Shaping an antibody against a Frankia TusA family protein

A cysteine sits between an arginine and a proline in a loop of our target, a sulfurtransferase TusA family protein from unclassified Frankia. Beside that loop run the helices that make up most of the site, and facing them is an antibody Fv. Every structure here is a model, and every change in binding comes from prediction, with nothing measured.

The target sequence, which may be one domain of the protein, is: MTPSDAGTSAADHSGHDDRAAGHTDHTGHGAAWDGSQLTVDARGHRCPLPVIELARRIREVDVNADLQLWADDPAAAYDIPAWCRMRANTLVATRELASGGTAYLVRRCS

The starting antibody is: VH: QVQLQQPGTELVNPGASLKMSCKTSGYSFTDSYLHWVKQTPGQGLEWIGAIAPEKGKTSYSQKFKGKATLTTDTSSSTAYMQLSSLTSEDSAVYYCARWEPFSFGYWGQGTSVTVSS VL: QIVLTQSPSSLAVSVGEKVTLSCKSSQSLYYEEMDQNFLAWYQQKSGRSPKLLLHWASTRHSGVPDRFTGSGSGTDFTLTISSVKAEDLAVYYCQQSFNGDHTFGGGTKLEIK

The predicted pose of the binder on its target:
């Protein structure tokens, strides 16, 4: 991952970030995407709790804004996309977190 | 076609250990949590635990901690469950099942384990 | 631990009859955040593995005939078979996924007269 204000995250212990021409895709490692409006850490919780927390907190972001959910139960990799399809929200991207678990970037569409 | 293949029967001695397999095909092995379920006549279905195939993270029902050990071999797309210190109470059919969002959508045919007295 | 109690334990009906099977949970399986109940139903024919019928209490799995419907919310759930066929001879199990400890009901055996 290459966050837009990389200088701040690069000083922290686990962030991996670079940015090249301003149109980079999502090839790096890092703790978070720069553009998410909210980050929710649901690691340590077994399914279905990460999806429940996502469903609760997505209402706190604006329509067309992104929420970043962190989860380490592998079932989240199946439950989150299914929830997104049901609610007509978009799973924009996923990344492994250097600190453990997976980050799911979800766009609220309604 | 998602398939979960298990050996049909195992006959074992009391006190032994048994490692049974669940060979998967028809999907990417690392895309799904694999669960194990015990079924005894008259007792119904009991969840044993689950394993995340890529990193091997496990979760166990409290009843089966110390009895069951879950592992995987990613190169062969196979999940394993080892049962230790077998007794007649371990005689059962053991299923592996693939998590679909919010439920167990695919099941193996089961391994019937008989622990001889 | 969430306990699921199914009733009746068995019943026998004729082909074409309507059947209702009960599953009661020791605590609510409803999450307001999703507006869903975390309960699934399975069919198991003799000598076979369980087969998923419904998840979220009422959402039919792909390929499951329309005669299988689920209803209920909170603690009380029902599986209905609107017109039983001979091939519906099976044991039916409910299962909860509310808190990550998956428990099953004791099952209801459906026999065909």
């Amino acid at each position: 991952m290459t966050p837009s204000d990389a200088g701040t995250s690069a000083a922290d212990h686990s962030g991996h970030d670079d940015r090249a021409a301003g149109h980079t895709d999502h090839t790096g490692h890092g703790a978070a995407w720069d553009g998410s409006q909210l980050t929710v850490d649901a690691r340590g919780h077994r399914c279905p709790l990460p999806v429940i927390e996502l469903a609760r907190r997505i209402r706190e972001v604006d329509v067309n804004a992104d929420l970043q959910l962190w989860a380490d139960d592998p079932a989240a990799a199946y439950d989150i996309p299914a929830w997104c399809r049901m609610r007509a929200n978009t799973l924009v991207a996923t990344r492994e977190l250097a600190s453990g678990g997976t980050a799911y970037l979800v766009r609220r569409c309604s | 076609q998602v398939q979960l293949q298990q050996p049909g029967t195992e006959l074992v001695n009391p006190g032994a250990s048994l490692k049974m397999s669940c060979k998967t095909s028809g999907y990417s092995f690392t895309d799904s949590y694999l669960h194990w379920v015990k079924q005894t006549p008259g007792q119904g279905l009991e969840w044993i635990g689950a394993i995340a195939p890529e990193k091997g993270k496990t979760s166990y029902s409290q009843k089966f901690k110390g009895k069951a050990t879950l592992t995987t071999d990613t190169s062969s797309s196979t999940a394993y469950m080892q049962l230790s210190s077998l007794t007649s109470e371990d005689s059962a059919v053991y299923y592996c099942a693939r998590w679909e969002p919010f439920s167990f959508g695919y099941w193996g045919q089961g391994t019937s384990v008989t622990v001889s007295s | 631990q969430i306990v699921l109690t199914q009733s009746p334990s068995s019943l026998a009906v004729s082909v074409g009859e309507k059947v209702t099977l009960s599953c009661k949970s020791s605590q609510s399986l409803y999450y307001e955040e999703m507006d869903q109940n975390f309960l699934a139903w399975y069919q198991q024919k003799s000598g076979r593995s369980p087969k998923l019928l419904l998840h979220w209490a009422s959402t039919r799995h792909s390929g499951v005939p329309d005669r299988f419907t689920g209803s209920g919310s909170g603690t009380d759930f029902t599986l209905t078979i609107s017109s039983v066929k001979a091939e519906d001879l099976a044991v039916y199990y409910c299962q909860q996924s509310f808190n990550g400890d998956h428990t099953f009901g004791g099952g209801t055996k459906l026999e065909i007269k």

Numbering runs sequentially along each chain. Antibody residues carry VH or VL, and residues with neither belong to the target. Each round modifies the best design so far, the baseline, and is compared with it.

What happens if we make VL Y31L in CDR-L1 together with VL D101W in CDR-L3? The pair ranks worse. In the baseline, the tyrosine rests against I52 and the aspartate forms a salt bridge with R46. Tryptophan cannot supply that charge, and leucine lacks the flat ring. The variant has no reliable pose, however, and we cannot divide the blame.

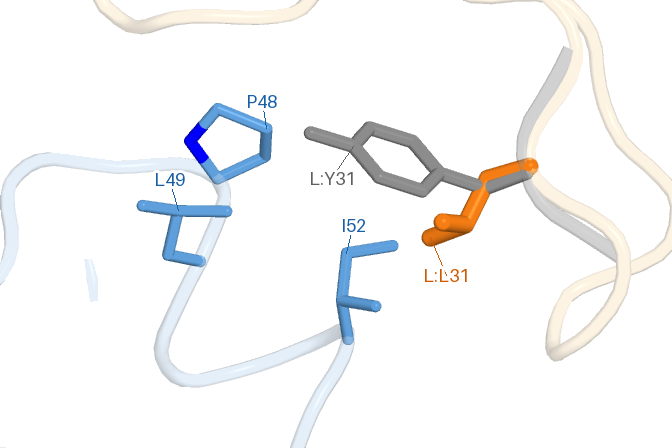
VL Y31L near P48, L49 and I52, with the variant laid onto the earlier design's pose, the old side chain gray, the new one orange and target residues blue. These views use one predicted model apiece and draw its polar contacts as dashes; the description keeps to bonds found in a majority of the models.

How does VH D31V, in CDR-H1, fare? It is predicted to be harmless, but no real help. The aspartate lies against Y78, whereas valine only grazes it. Neither the charge nor the close contact seems essential here, and we keep the baseline.

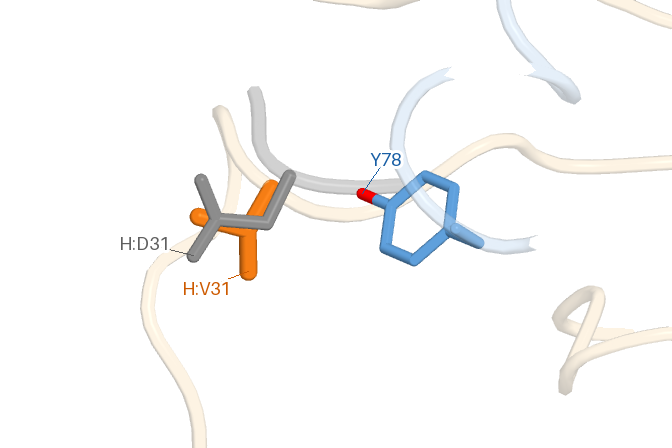
VH D31V beside the target's Y78.

What about VL E33Y, in CDR-L1? This is computed to be unfavorable. The glutamate lies along I52, A55 and R56, on a helix rich in arginine. A flexible acid plausibly suits that surface better than a bulky neutral ring, although the tyrosine variant is placed too uncertainly to show its contacts.

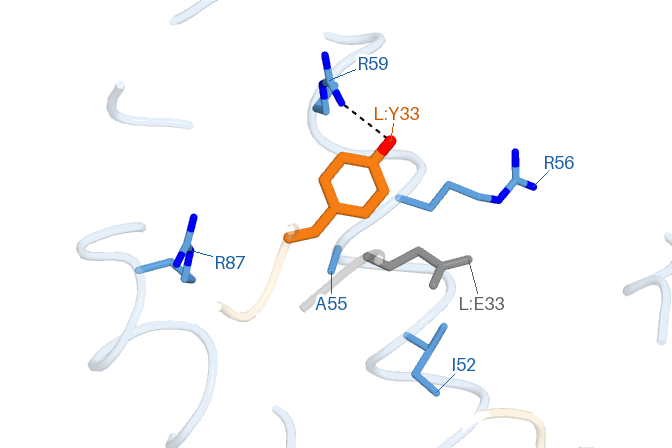
VL E33Y with I52, A55, R56, R59 and R87.

In CDR-H3, what does VH F102L do? It brings a predicted loss. The phenylalanine leans on D79 and hydrogen bonds to it through the backbone. Leucine retains that backbone, so the ring may help hold the loop in position, but no dependable pose emerges to confirm it.

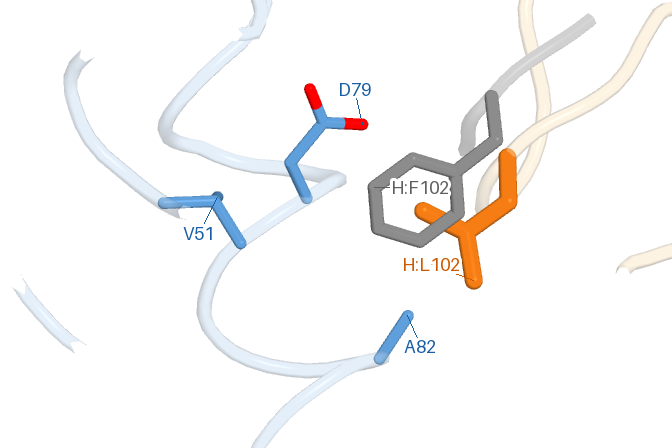
VH F102L near V51, D79 and A82.

Where does VL Q36K, in CDR-L1, take us? It gives a large predicted gain and becomes the baseline. Glutamine and lysine alike only brush M86. Elsewhere, VH Y33 picks up A75 and VL E33 lets go of A55. These small changes do not explain so large an effect. The lysine might influence the shape of its own acidic loop, but that is conjecture.

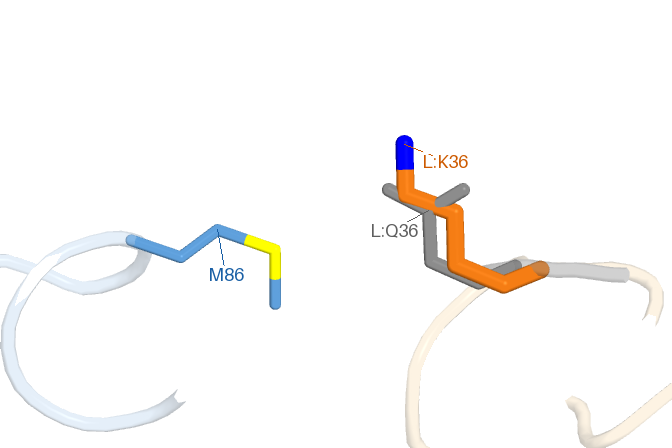
VL Q36K beside the target's M86.

With that lysine in place, what comes of VL Y31H? The design ranks far worse. In this baseline the tyrosine spreads across P48, L49 and I52, while histidine reaches only I52. A smaller, more polar ring apparently covers too little of this nonpolar patch.

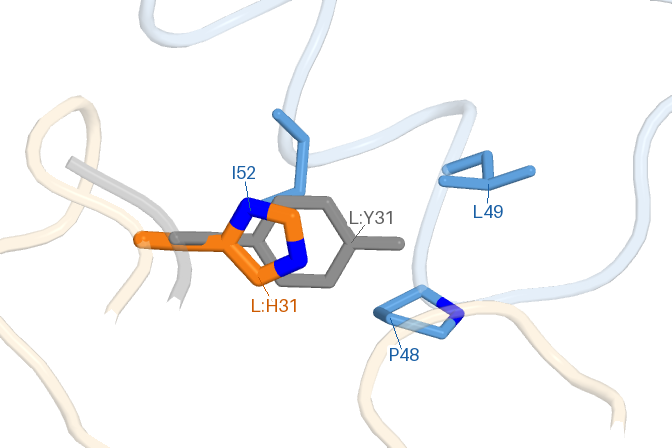
VL Y31H against P48, L49 and I52.

And VL Y31L, this time alone? It is predicted to be harmful. Leucine keeps I52 and meets R56, but gives up P48 and L49, and the pose shifts. VH D31 gains hydrogen bonds to A75 and Y78, and VH S32 meets A75. Meanwhile VH Y33 loses A75, VH P101 loses A82 and VL E33 loses I52. Being hydrophobic seems insufficient at this position, and new hydrogen bonds need not mean a better design.

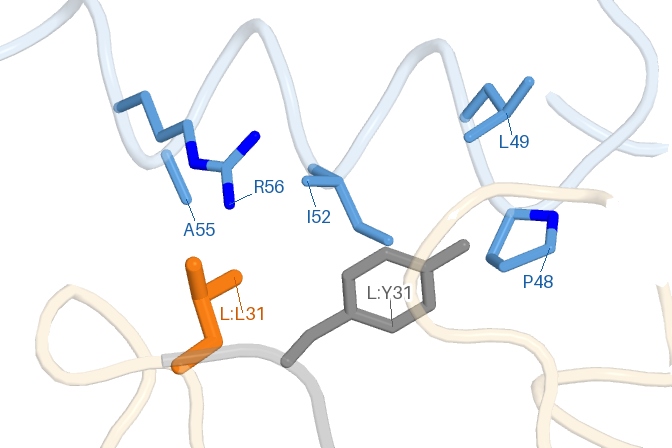
VL Y31L among P48, L49, I52, A55 and R56.

Suppose we combine VH E54A, in CDR-H2, with VL Y31R? The result is a large predicted loss, with no trustworthy pose. The glutamate has no lasting target contact in the baseline, whereas the tyrosine covers P48, L49 and I52. Putting a charge on that patch is the likelier culprit, though this round does not isolate it.

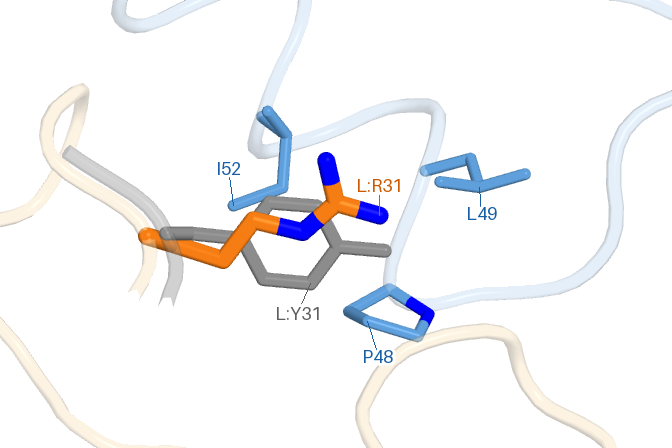
VL Y31R near P48, L49 and I52.

What do VH S32T, in CDR-H1, and VH F102L do together? They are computed to be strongly unfavorable. Threonine preserves the serine's backbone hydrogen bond to Y78 and adds packing against it. The phenylalanine, however, sits against V51 and D79, and leucine scarcely reaches D79. VH S59 also loses its hydrogen bond to R46. The leucine's earlier showing makes it a suspect, but the threonine's share is unknown.

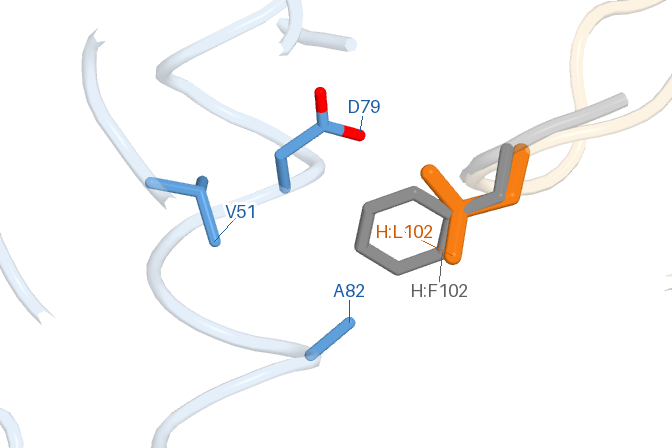
VH F102L with V51, D79 and A82.

What is the effect of VL G100T, in CDR-L3? It ranks far worse. The glycine uses its backbone to hydrogen bond with R46 and with the backbone of C47. So close an approach may leave little room for a branched side chain, though the variant's placement is too doubtful to tell.

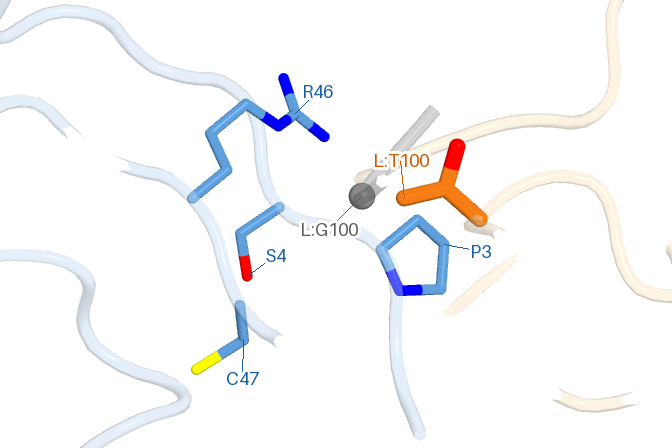
VL G100T near P3, S4, R46 and C47.

How does VL G100A compare with the baseline? It too is predicted to be very harmful. Alanine keeps the backbone bond to C47, but merely presses against R46 where glycine makes a hydrogen bond, and VH S59 loses its bond to R46 as well. Taken with threonine, this suggests a need for glycine's small size or backbone freedom.

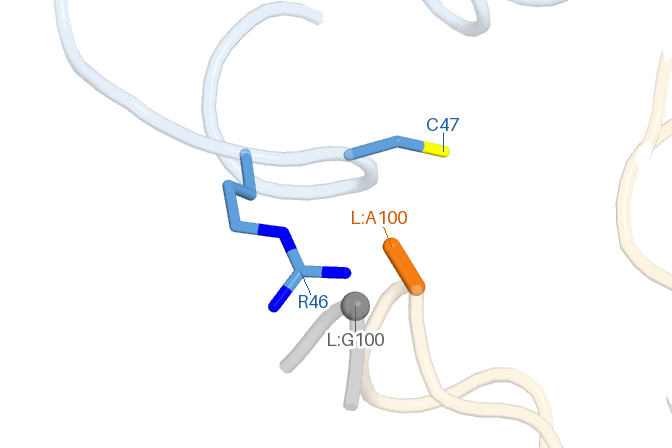
VL G100A beside R46 and C47.

Back in CDR-L1, what about VL Y31I? We get a large predicted loss and no credible pose. The tyrosine's contacts with P48, L49 and I52 are again at stake. Histidine, leucine and isoleucine all fall short, which suggests that the patch prefers a large aromatic face.

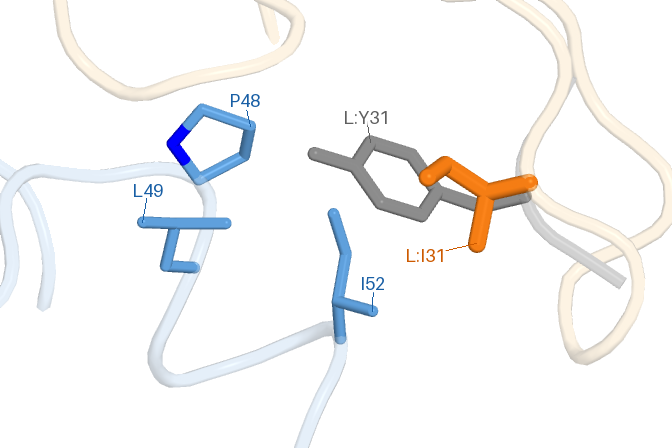
VL Y31I near P48, L49 and I52.

What follows from VH A52M, in CDR-H2, along with VL K36F? The combination ranks far worse, and its pose is unresolved. The alanine sits against P74, where methionine might be crowded. Phenylalanine replaces the lysine at the fringe of M86, removing the residue that brought the earlier predicted gain. Either substitution could be responsible, or both.

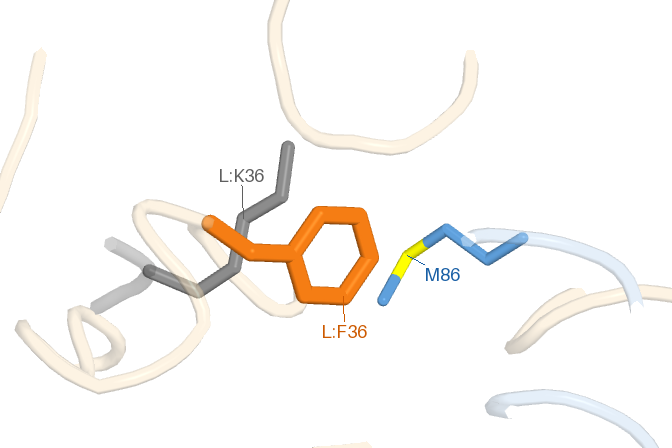
VL K36F near the target's M86.

How is VH F102I received? It is computed to be highly unfavorable. The baseline ring meets V51 and D79, and the isoleucine variant cannot be placed with confidence. As with leucine, a branched aliphatic group probably fails to fill the space that a flat ring occupies.

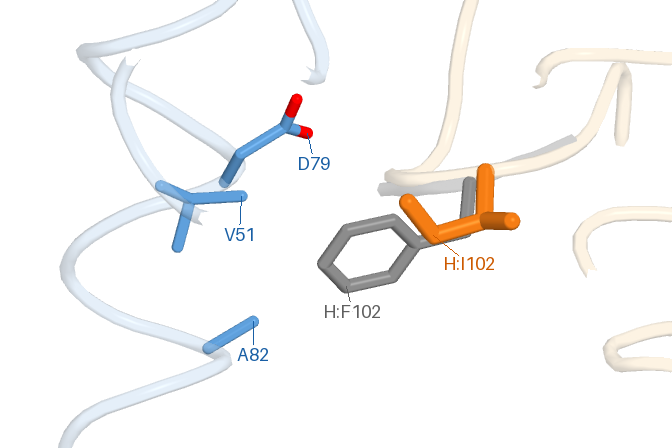
VH F102I near V51, D79 and A82, with the variant laid onto the earlier design's pose.

What does VH K55P do in CDR-H2? The predicted loss is large. The lysine forms a salt bridge with E96 on a target strand, while proline makes no persistent contact. VH S32 gains packing against Y78, evidently without compensating. The missing charge pair is a plausible cause, and proline may also strain the loop.

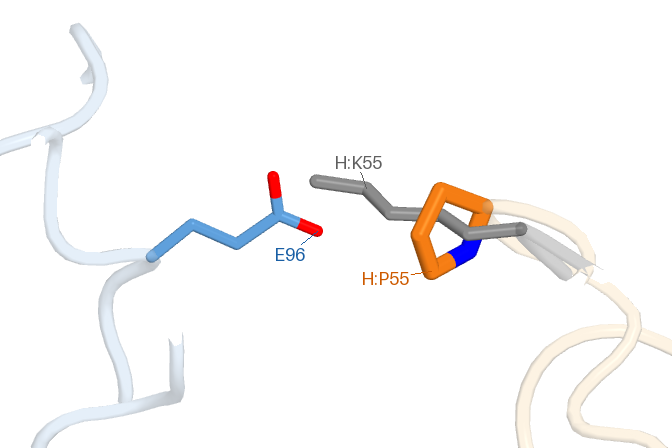
VH K55P and the target's E96.

What if VH P101D, in CDR-H3, comes with VL F98Y, in CDR-L3? The pair ranks better, and both substitutions enter the baseline. The proline rests on Y78 and A82, whereas the aspartate forms a salt bridge with R85. At VL position 98, either ring only skims P48. VH F102 gains A82 and W83, VH A52 gains Y78, and VH S59 loses its hydrogen bond to R46. The new charge pair and the better seated phenylalanine offer an attractive explanation, but neither substitution is tested alone.

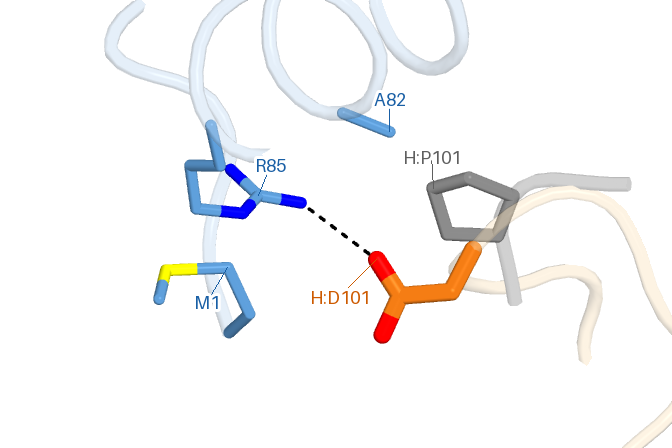
VH P101D with M1, A82 and R85, the old binder laid onto the new pose.

Staying in CDR-L3, what do we get from VL H102F? It is predicted to be harmful. The histidine has no stable target contact, while phenylalanine reaches C47, as does VH W99. But VH F102 loses A82 and W83, and VL D101 loses its salt bridge with R46. The added contact with the cysteine appears to cost more valuable ones.

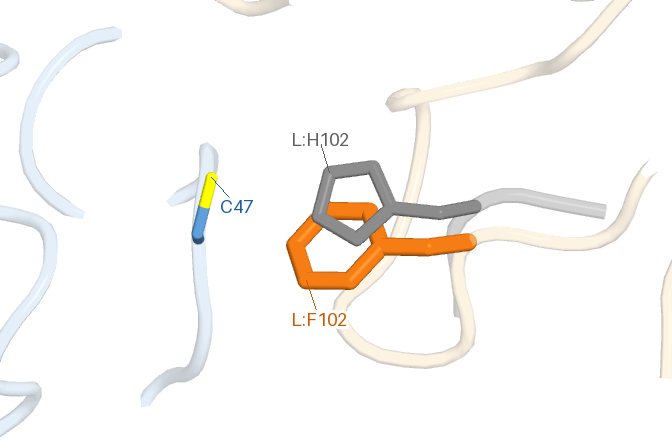
VL H102F beside the target's C47.

And what of VH P53K, in CDR-H2? It is computed to be favorable, and we carry it forward. Proline and lysine each make only glancing contact with Y78, so the contacts do not account for the gain. Freeing the loop from proline's constraint is one possibility.

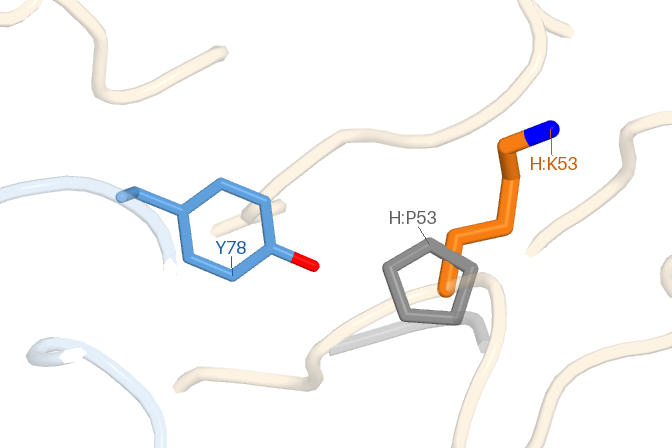
VH P53K beside the target's Y78.

The best design overall thus carries VL Q36K, VL F98Y, VH P53K and VH P101D. It ranks far better than the start, and its interface is modelled with confidence.

Its sequence is: VH: QVQLQQPGTELVNPGASLKMSCKTSGYSFTDSYLHWVKQTPGQGLEWIGAIAKEKGKTSYSQKFKGKATLTTDTSSSTAYMQLSSLTSEDSAVYYCARWEDFSFGYWGQGTSVTVSS VL: QIVLTQSPSSLAVSVGEKVTLSCKSSQSLYYEEMDKNFLAWYQQKSGRSPKLLLHWASTRHSGVPDRFTGSGSGTDFTLTISSVKAEDLAVYYCQQSYNGDHTFGGGTKLEIK

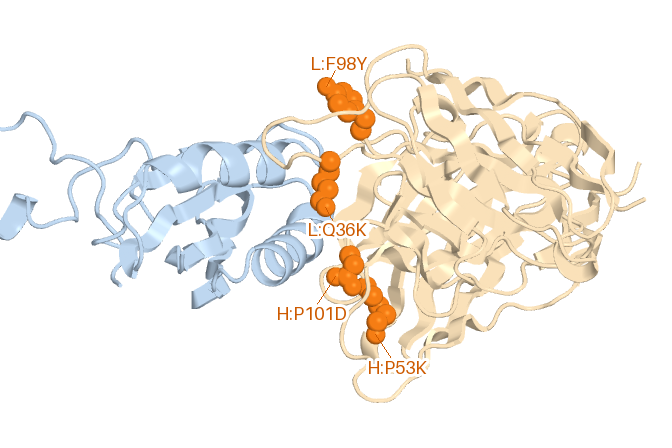
The whole final complex, with the target pale blue, the antibody pale orange and side chains that differ from the start as orange spheres.

So what does this target want? The predictions favor broad aromatic side chains in two places: tyrosine at VL 31 over P48, L49 and I52, and phenylalanine at VH 102 against V51, D79, A82 and W83. They favor glycine at VL 100, whose backbone meets R46. In the final model, VH Y33 covers P74, A75 and Y78, VH W99 hydrogen bonds to D79, and VL M34, VL F38 and VL W56 add nonpolar contacts, though none of these is varied.

Around that core, the predictions favor complementary charges: lysine at VH 55 for E96, glutamate at VL 33 near R56 and R59, and aspartates at VL 101 for R46 and VH 101 for R85, although neither aspartate is tested in isolation. They also favor lysine at VL 36 and VH 53, for reasons the contacts leave open. They argue against swapping the two key rings for smaller or aliphatic groups, adding a side chain at VL 100, putting proline at VH 55, or reaching for C47 at the expense of established contacts.